# Nanobody substitutions at a helical site on a DUF86 protein

A helix-borne methionine, with both charged and nonpolar neighbours, marked the site examined on this bacterial DUF86 domain-containing protein. All structures and binding outcomes described here were computed, and none came from an experiment.

Target sequence: MKPRDLASLVDIIEAARLARSFLAGIAKNNFDSNLMVQSAVIRQIEVMGEATKRLSEEFRNDHPHVPWRKIAGMRDILIHAYDHVDPDEVWNVVTGAMPGLLEQLELLLKSQRLDG

Starting nanobody (VHH) sequence: QLQLVESGGGLVQAGGSLRLSCTASGETDAMGWFRQGPGKEREFVAVIKDFVGSIYYVDSVKGRFTISRDNAKNTLYLQMNSLKSEDTAVYYCAASEYPFTRRYDYWGKGTRVTVSS

Predicted complex (target, then binder):
């Protein structure tokens, strides 16, 4: 694994962990009314997308079960079309999709460290 | 240039069934159905969001319509049962490439569904 790919993978994982931690103990109605928490979560999703764009094509092609294109595209939506971002979708990504994604990425990171 | 092609529209008697299909030329995240009845504005019918794994329906079709998706074929389906005259409309397939957006940037040309009493 290239050092840049390892660093980028770590950045994706840490941002995902932070996004989840920001919602720990937060109910949906509290999320809806808390712009500071919303902004903090969105920032971490932007970091995930940016780090995904830095991964080599070789690394992404070697792990095609991870939806790299969708993760990177989330950053583009947040940067270029913020007024079209649906807070319900932000919540659903962090609470619904992100736990499984994080588990996949953590297993991937563990396998890379064991190889050397 | 993501393209969406609908099929399966037609004339059906009230209480009958139809299955609509929509094939996408590339990868999508949200795929859904909208409809426009005579003299009405286009309205949301149903959507599948792939990344989050969720399905939503407008209340008027819950229990009668079922949306499904075959990701291997890039094909979206709408099974319409217990059809009513108020379901008469042009049905449009719509898609977005990425999560987070309420926008559907890609639209099909539509397929007509006519429900006769």
């Amino acid at each position: 694994m290239k050092p840049r790919d390892l660093a980028s993978l770590v950045d994706i994982i840490e941002a995902a962990r932070l996004a989840r931690s920001f919602l720990a103990g937060i109910a949906k109605n509290n999320f809806d009314s808390n712009l500071m928490v919303q902004s903090a979560v969105i920032r971490q999703i932007e970091v995930m997308g940016e780090a995904t764009k830095r991964l080599s094509e070789e690394f992404r092609n070697d792990h095609p079960h991870v939806p790299w294109r969708k993760i990177a595209g989330m950053r583009d939506i947040l940067i270029h079309a913020y007024d079209h971002v649906d807070p319900d979708e932000v919540w659903n990504v962090v609470t619904g999709a992100m736990p499984g994604l994080l588990e996949q990425l953590e297993l991937l990171l563990k396998s890379q460290r064991l190889d050397g | 240039q993501l393209q969406l092609v609908e099929s399966g529209g037609g004339l059906v008697q009230a209480g009958g069934s139809l299955r609509l299909s929509c094939t996408a030329s590339g990868e999508t995240d949200a795929m859904g159905w909208f409809r426009q009845g005579p003299g009405k504005e286009r309205e949301f019918v149903a959507v599948i969001k792939d990344f989050v794994g969720s399905i939503y329906y407008v209340d008027s079709v819950k229990g009668r319509f079922t949306i499904s998706r075959d990701n291997a074929k890039n094909t979206l389906y709408l099974q319409m049962n217990s059809l009513k005259s108020e379901d008469t409309a042009v049905y449009y397939c719509a898609a977005s490439e990425y999560p987070f957006t309420r926008r559907y940037d890609y639209w099909g040309k539509g397929t007509r569904v006519t429900v006769s009493s």

Residues are numbered sequentially along each chain, without an antibody numbering scheme. Each design made one substitution in the baseline, meaning the best design up to that point.

## The binder's three loops

The starting design had no reliable modelled pose, so its residues had no contacts that could be assigned. The first substitution, E27->Q, replaced an acid in the binder's CDR1 with the matching neutral amide. It was predicted to weaken binding and was dropped. The variant could not be placed with confidence either, which left no structural explanation.

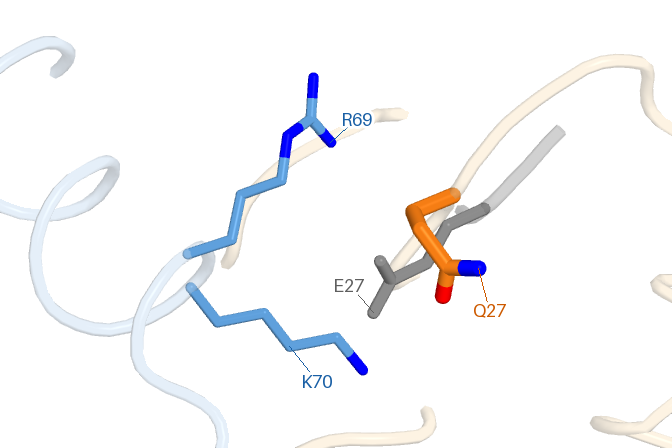
Binder substitution E27->Q beside target R69 and K70, with the old side chain in gray, the new one in orange and target residues in blue. Throughout, dashed lines are the polar contacts of just the one model drawn; the text counts only contacts that most of the models share.

In CDR2, F51->L exchanged an aromatic ring, whose partners were likewise unknown, for a smaller branched side chain. The calculation disfavored it, and F51 stayed. The pose remained uncertain, so no particular contact could account for the result.

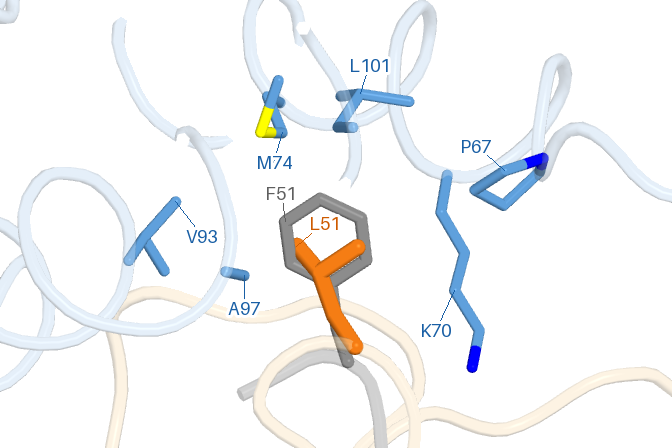
Binder substitution F51->L with target P67, K70, M74, V93, A97 and L101.

In CDR3, R103->T put a short, neutral side chain in place of a long, positive one. This design was predicted to strengthen binding and became the baseline. The complex now had a well-defined pose, although T103 made no consistent contact with the target. Removing the arginine may have relieved an unfavorable charge or changed the loop's shape, but the contacts did not show why it helped.

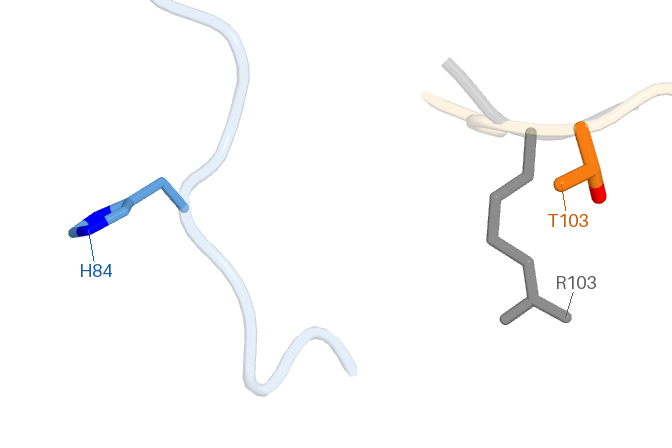
Binder substitution R103->T near target H84.

## The basic patch at target R69 and K70

Binder E27 formed a salt bridge with target R69 in the new baseline and lay against target K70. E27->A cut it back to a methyl group. Predicted binding fell sharply, and the design was set aside. No dependable pose remained, suggesting that a small nonpolar group suited this charged patch poorly.

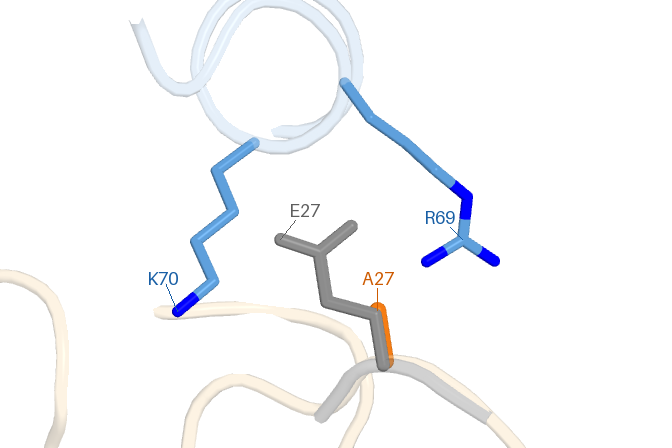
Binder substitution E27->A, overlaid on the baseline pose, with target R69 and K70.

E27->S replaced the same glutamate, and its bridge to target R69, with a small hydroxyl side chain. The calculation rated the two designs about equally, and the baseline kept E27. Serine only grazed target R69 and K70, so the salt bridge was evidently dispensable. The contrast with alanine suggested that polarity mattered here, perhaps for hydration or loop shape.

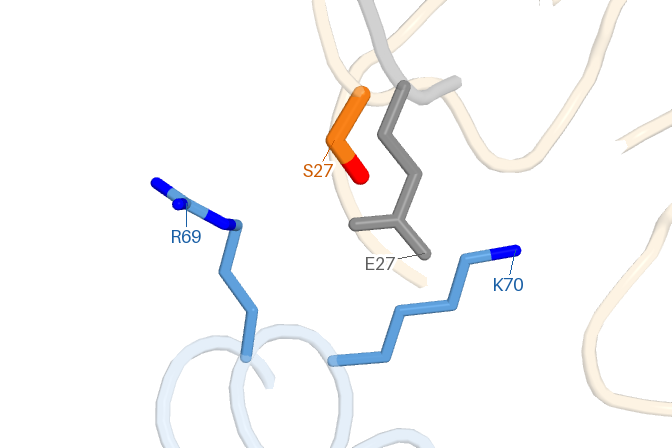
Binder substitution E27->S next to target R69 and K70.

Binder Y98 hydrogen-bonded to target R69 and rested against both that residue and G73. The substitution Y98->R was strongly disfavored by the calculation. The variant had no settled position on the target. Arginine probably brought like charges together, while giving up a flat ring well suited to covering the helix surface at a glycine.

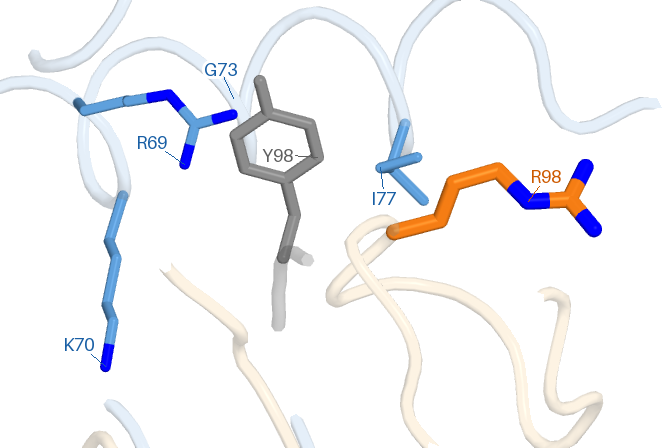
Binder substitution Y98->R, overlaid on the baseline pose, with target R69, K70, G73 and I77.

## The nonpolar surface around target M74

F100->S changed a binder ring that sat among target I45, M74, I77, L78, E89, V90 and V93. It was predicted to weaken binding greatly and was not kept. The model no longer placed the nanobody reliably. A small polar side chain would be expected to leave this largely hydrophobic pocket unfilled.

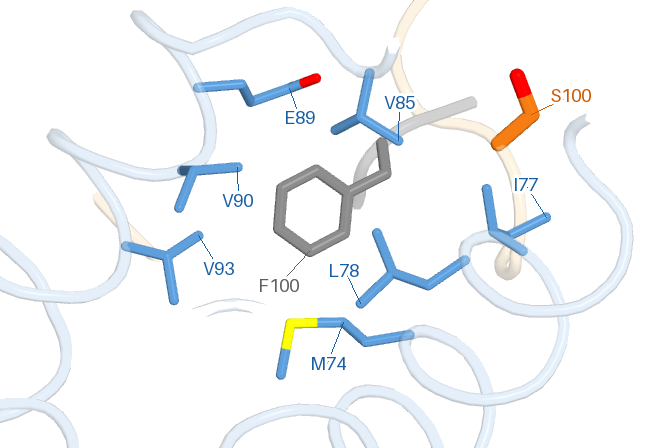
Binder substitution F100->S, overlaid on the baseline pose, with target M74, I77, L78, V85, E89, V90 and V93.

The adjacent binder residue, P99, contacted target K70 and M74, and P99->V offered a nonpolar side chain of similar size. The calculation put this design far below the baseline. Its pose was unresolved. Since valine preserved the hydrophobic character, the likelier loss was proline's ring, which restrains the backbone and may have positioned binder Y98 and F100.

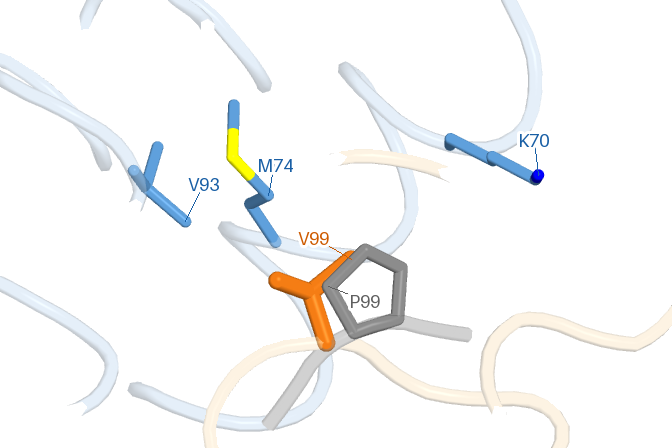
Binder substitution P99->V with target K70, M74 and V93.

## Binder acids facing the basic patch

Binder D50, in CDR2, made a salt bridge with target K70. D50->L substituted a hydrocarbon of roughly the same shape. Modelled binding weakened, so the aspartate was retained. No trustworthy pose emerged, plausibly because leucine offered nothing to balance the lysine's charge.

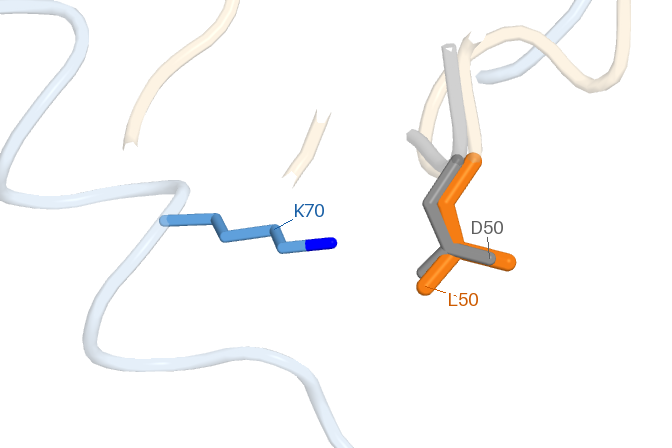
Binder substitution D50->L beside target K70.

E97->D kept the charge of a binder residue that paired with target R69, but shortened it by one methylene. The predicted loss of binding was large. The variant's contacts could not be established, though the result suggested that charge alone was insufficient. The acid may have needed glutamate's reach to meet the arginine.

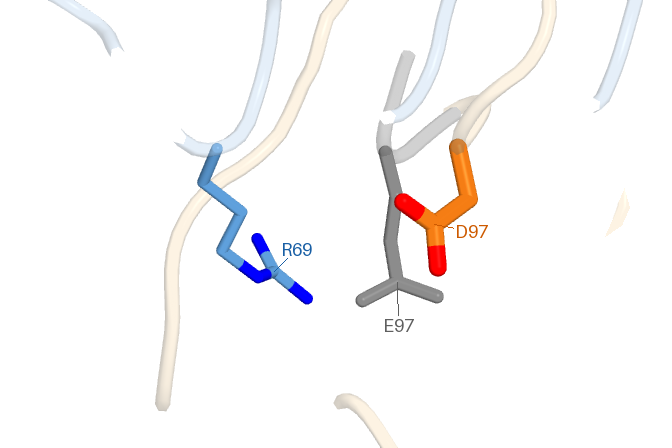
Binder substitution E97->D, overlaid on the baseline pose, with target R69.

## Along the target helix from R69 to L78

Binder T101 only brushed target I77, and T101->S removed its methyl group while keeping the hydroxyl. The calculation favored the substitution, which joined T103 in the baseline. S101 touched I77 just as lightly, so the contacts did not explain the gain.

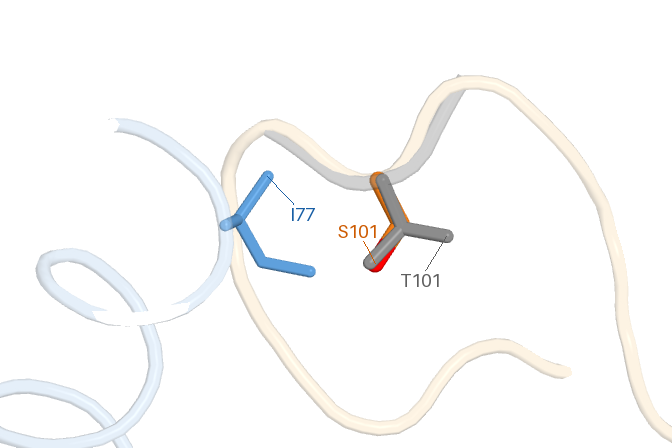
Binder substitution T101->S near target I77.

E27->R reversed the charge of the binder glutamate that still bridged to target R69 and leaned on K70. This was predicted to weaken binding severely. No clear pose survived, as might be expected from repulsion by those basic residues. Of the replacements tried at this position, only the small, polar serine had matched glutamate.

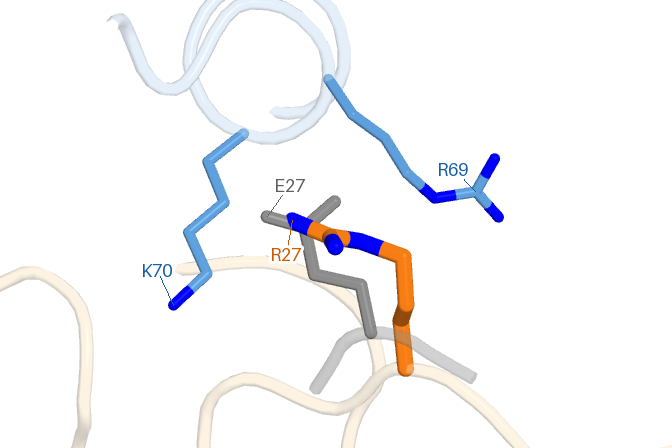
Binder substitution E27->R with target R69 and K70.

P99->L placed a larger, more flexible side chain where the binder's proline met target K70 and M74. The design was heavily disfavored, and P99 remained. Like the valine variant, it could not be positioned with confidence. Both results pointed to a need for proline's compact shape or backbone restraint.

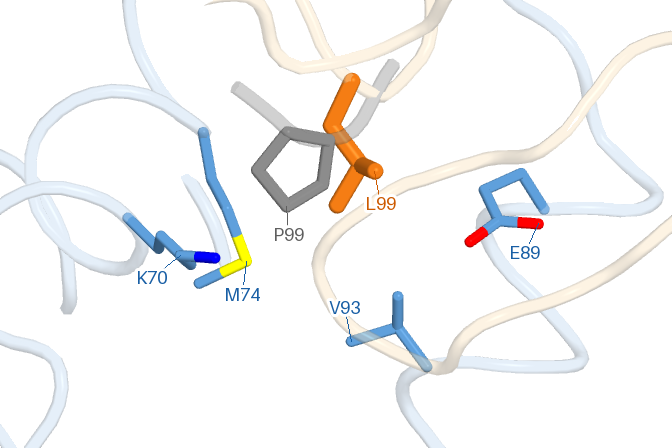
Binder substitution P99->L with target K70, M74, E89 and V93.

In this baseline, binder F100 touched target I45, M74, I77, L78, V85, E89, V90 and V93. F100->L made it smaller while keeping it nonpolar. The substitution was predicted to strengthen binding and was carried forward. Leucine retained the contacts with target M74, L78, E89, V90 and V93, and its backbone hydrogen-bonded to that of target D86.

Elsewhere, binder K49 came to rest against target E89, binder Y98 reached target I77, and binder R102 formed a main-chain hydrogen bond with the backbone of target H84. Leucine probably filled enough of the pocket, as serine could not, while letting CDR3 settle against the neighbouring target loop.

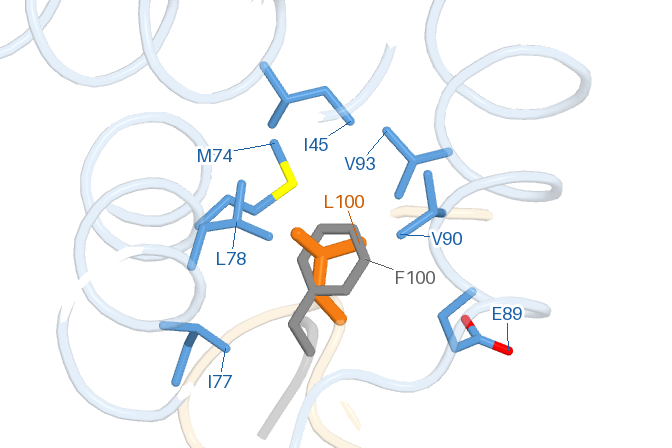
Binder substitution F100->L among target I45, M74, I77, L78, E89, V90 and V93.

## CDR2 and the target helix bearing E89

Binder K49 now lay along target E89 and formed a salt bridge with it. K49->L removed the charge but kept a hydrocarbon side chain. The calculation strongly disfavored this design. The pose became uncertain, suggesting that nonpolar contact could not stand in for a positive charge at this acidic edge of the site.

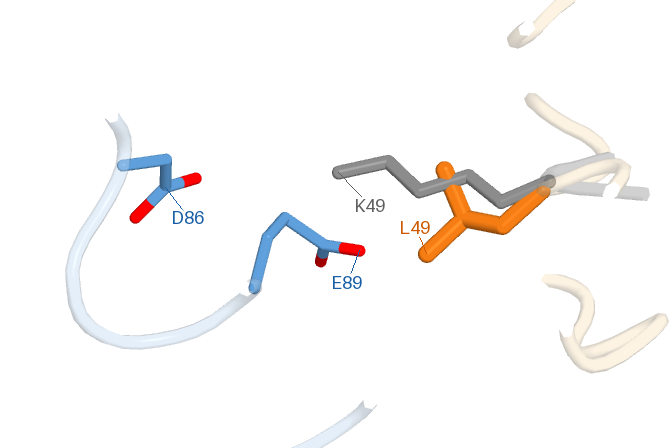
Binder substitution K49->L, overlaid on the baseline pose, with target D86 and E89.

F51->I altered the binder ring that spanned target P67, K70, I71, M74, V93 and A97. Binding was predicted to be much weaker, and phenylalanine was kept. Isoleucine held on to target K70 alone. Together with the earlier leucine result, this implied that smaller aliphatic side chains lacked the length and breadth to cover the surface between the helices.

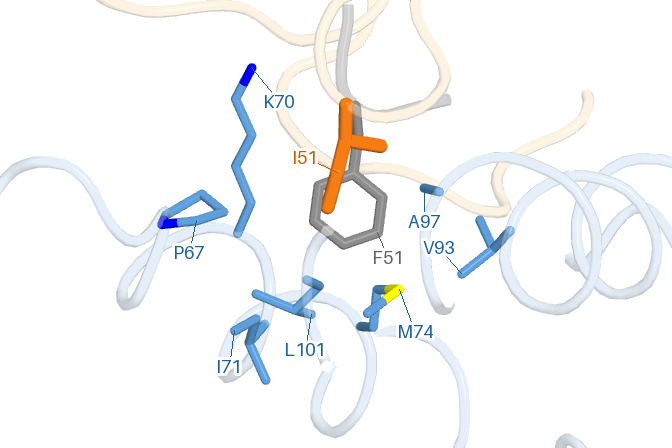
Binder substitution F51->I with target P67, K70, I71, M74, V93, A97 and L101.

Binder V52 sat against target N92, V93 and A97, and V52->S made it smaller and polar. The calculation favored this design, making it the baseline. Serine gave up A97, stayed in contact with N92 and V93, and hydrogen-bonded to target E89. Binder S54 gained hydrogen bonds to target E89 and N92, while binder K49 moved its salt bridge from target E89 to D86. The hydroxyl seemed to support a rearranged polar network that outweighed the lost nonpolar contact.

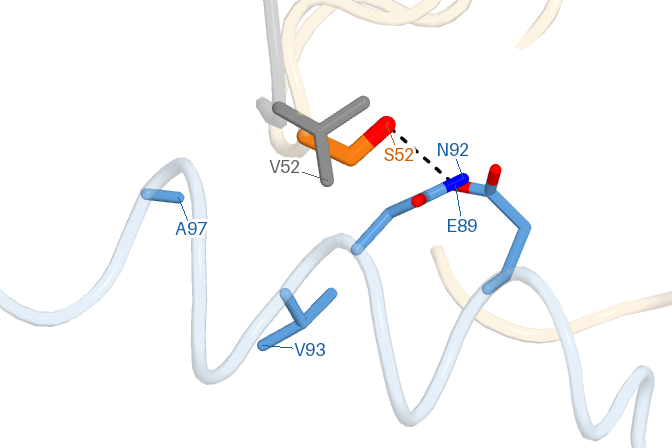
Binder substitution V52->S with target E89, N92, V93 and A97.

## The whole interface

The best design combined V52->S, F100->L, T101->S and R103->T. It had a confidently modelled interface and was predicted to bind far more strongly than the starting nanobody.

Final sequence: QLQLVESGGGLVQAGGSLRLSCTASGETDAMGWFRQGPGKEREFVAVIKDFSGSIYYVDSVKGRFTISRDNAKNTLYLQMNSLKSEDTAVYYCAASEYPLSRTYDYWGKGTRVTVSS

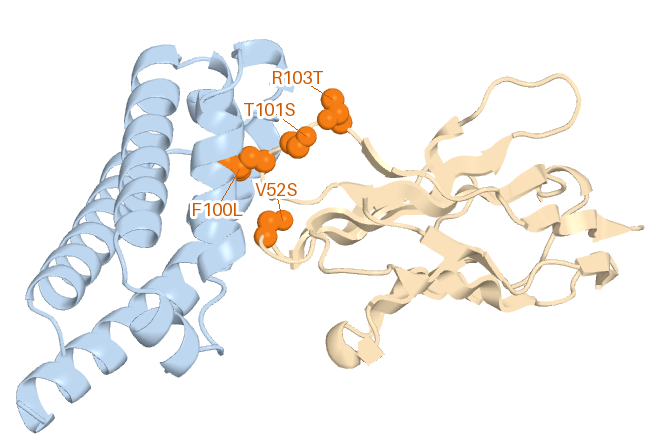
The final complex, with the target in pale blue, the binder in pale orange and side chains that differ from the start as orange spheres.

Around target M74, the predictions favored nonpolar binder residues of specific shapes: an aromatic ring at 51, proline at 99 and leucine at 100, with Y98 covering target R69, G73 and I77. Leucine was preferred to phenylalanine at 100, whereas the reverse held at 51. Binder L100 and R102 also tied CDR3 to the backbone of the target loop from H84 to D86.

On either side, the calculation favored complementary charge and hydrogen bonding. Binder E27 and E97 paired with target R69, while binder D29 and D50 paired with target K70. At the acidic edge, binder K49 met target D86, and binder S52, S54 and Y56 supplied hydrogen bonds to target E89 or N92. The roles of binder D29, S54, Y56 and R102 rested on modelled contacts alone, since none was substituted. Serine at 101 and threonine at 103 were preferred despite little direct contact.

The predictions argued against positive charge at binder positions 27 and 98, alanine or glutamine at 27, leucine in place of the charges at 49 and 50, and a shorter acid at 97. In the nonpolar centre, they disfavored exchanging F51 or P99 for a branched aliphatic residue, or reducing position 100 to a small polar side chain.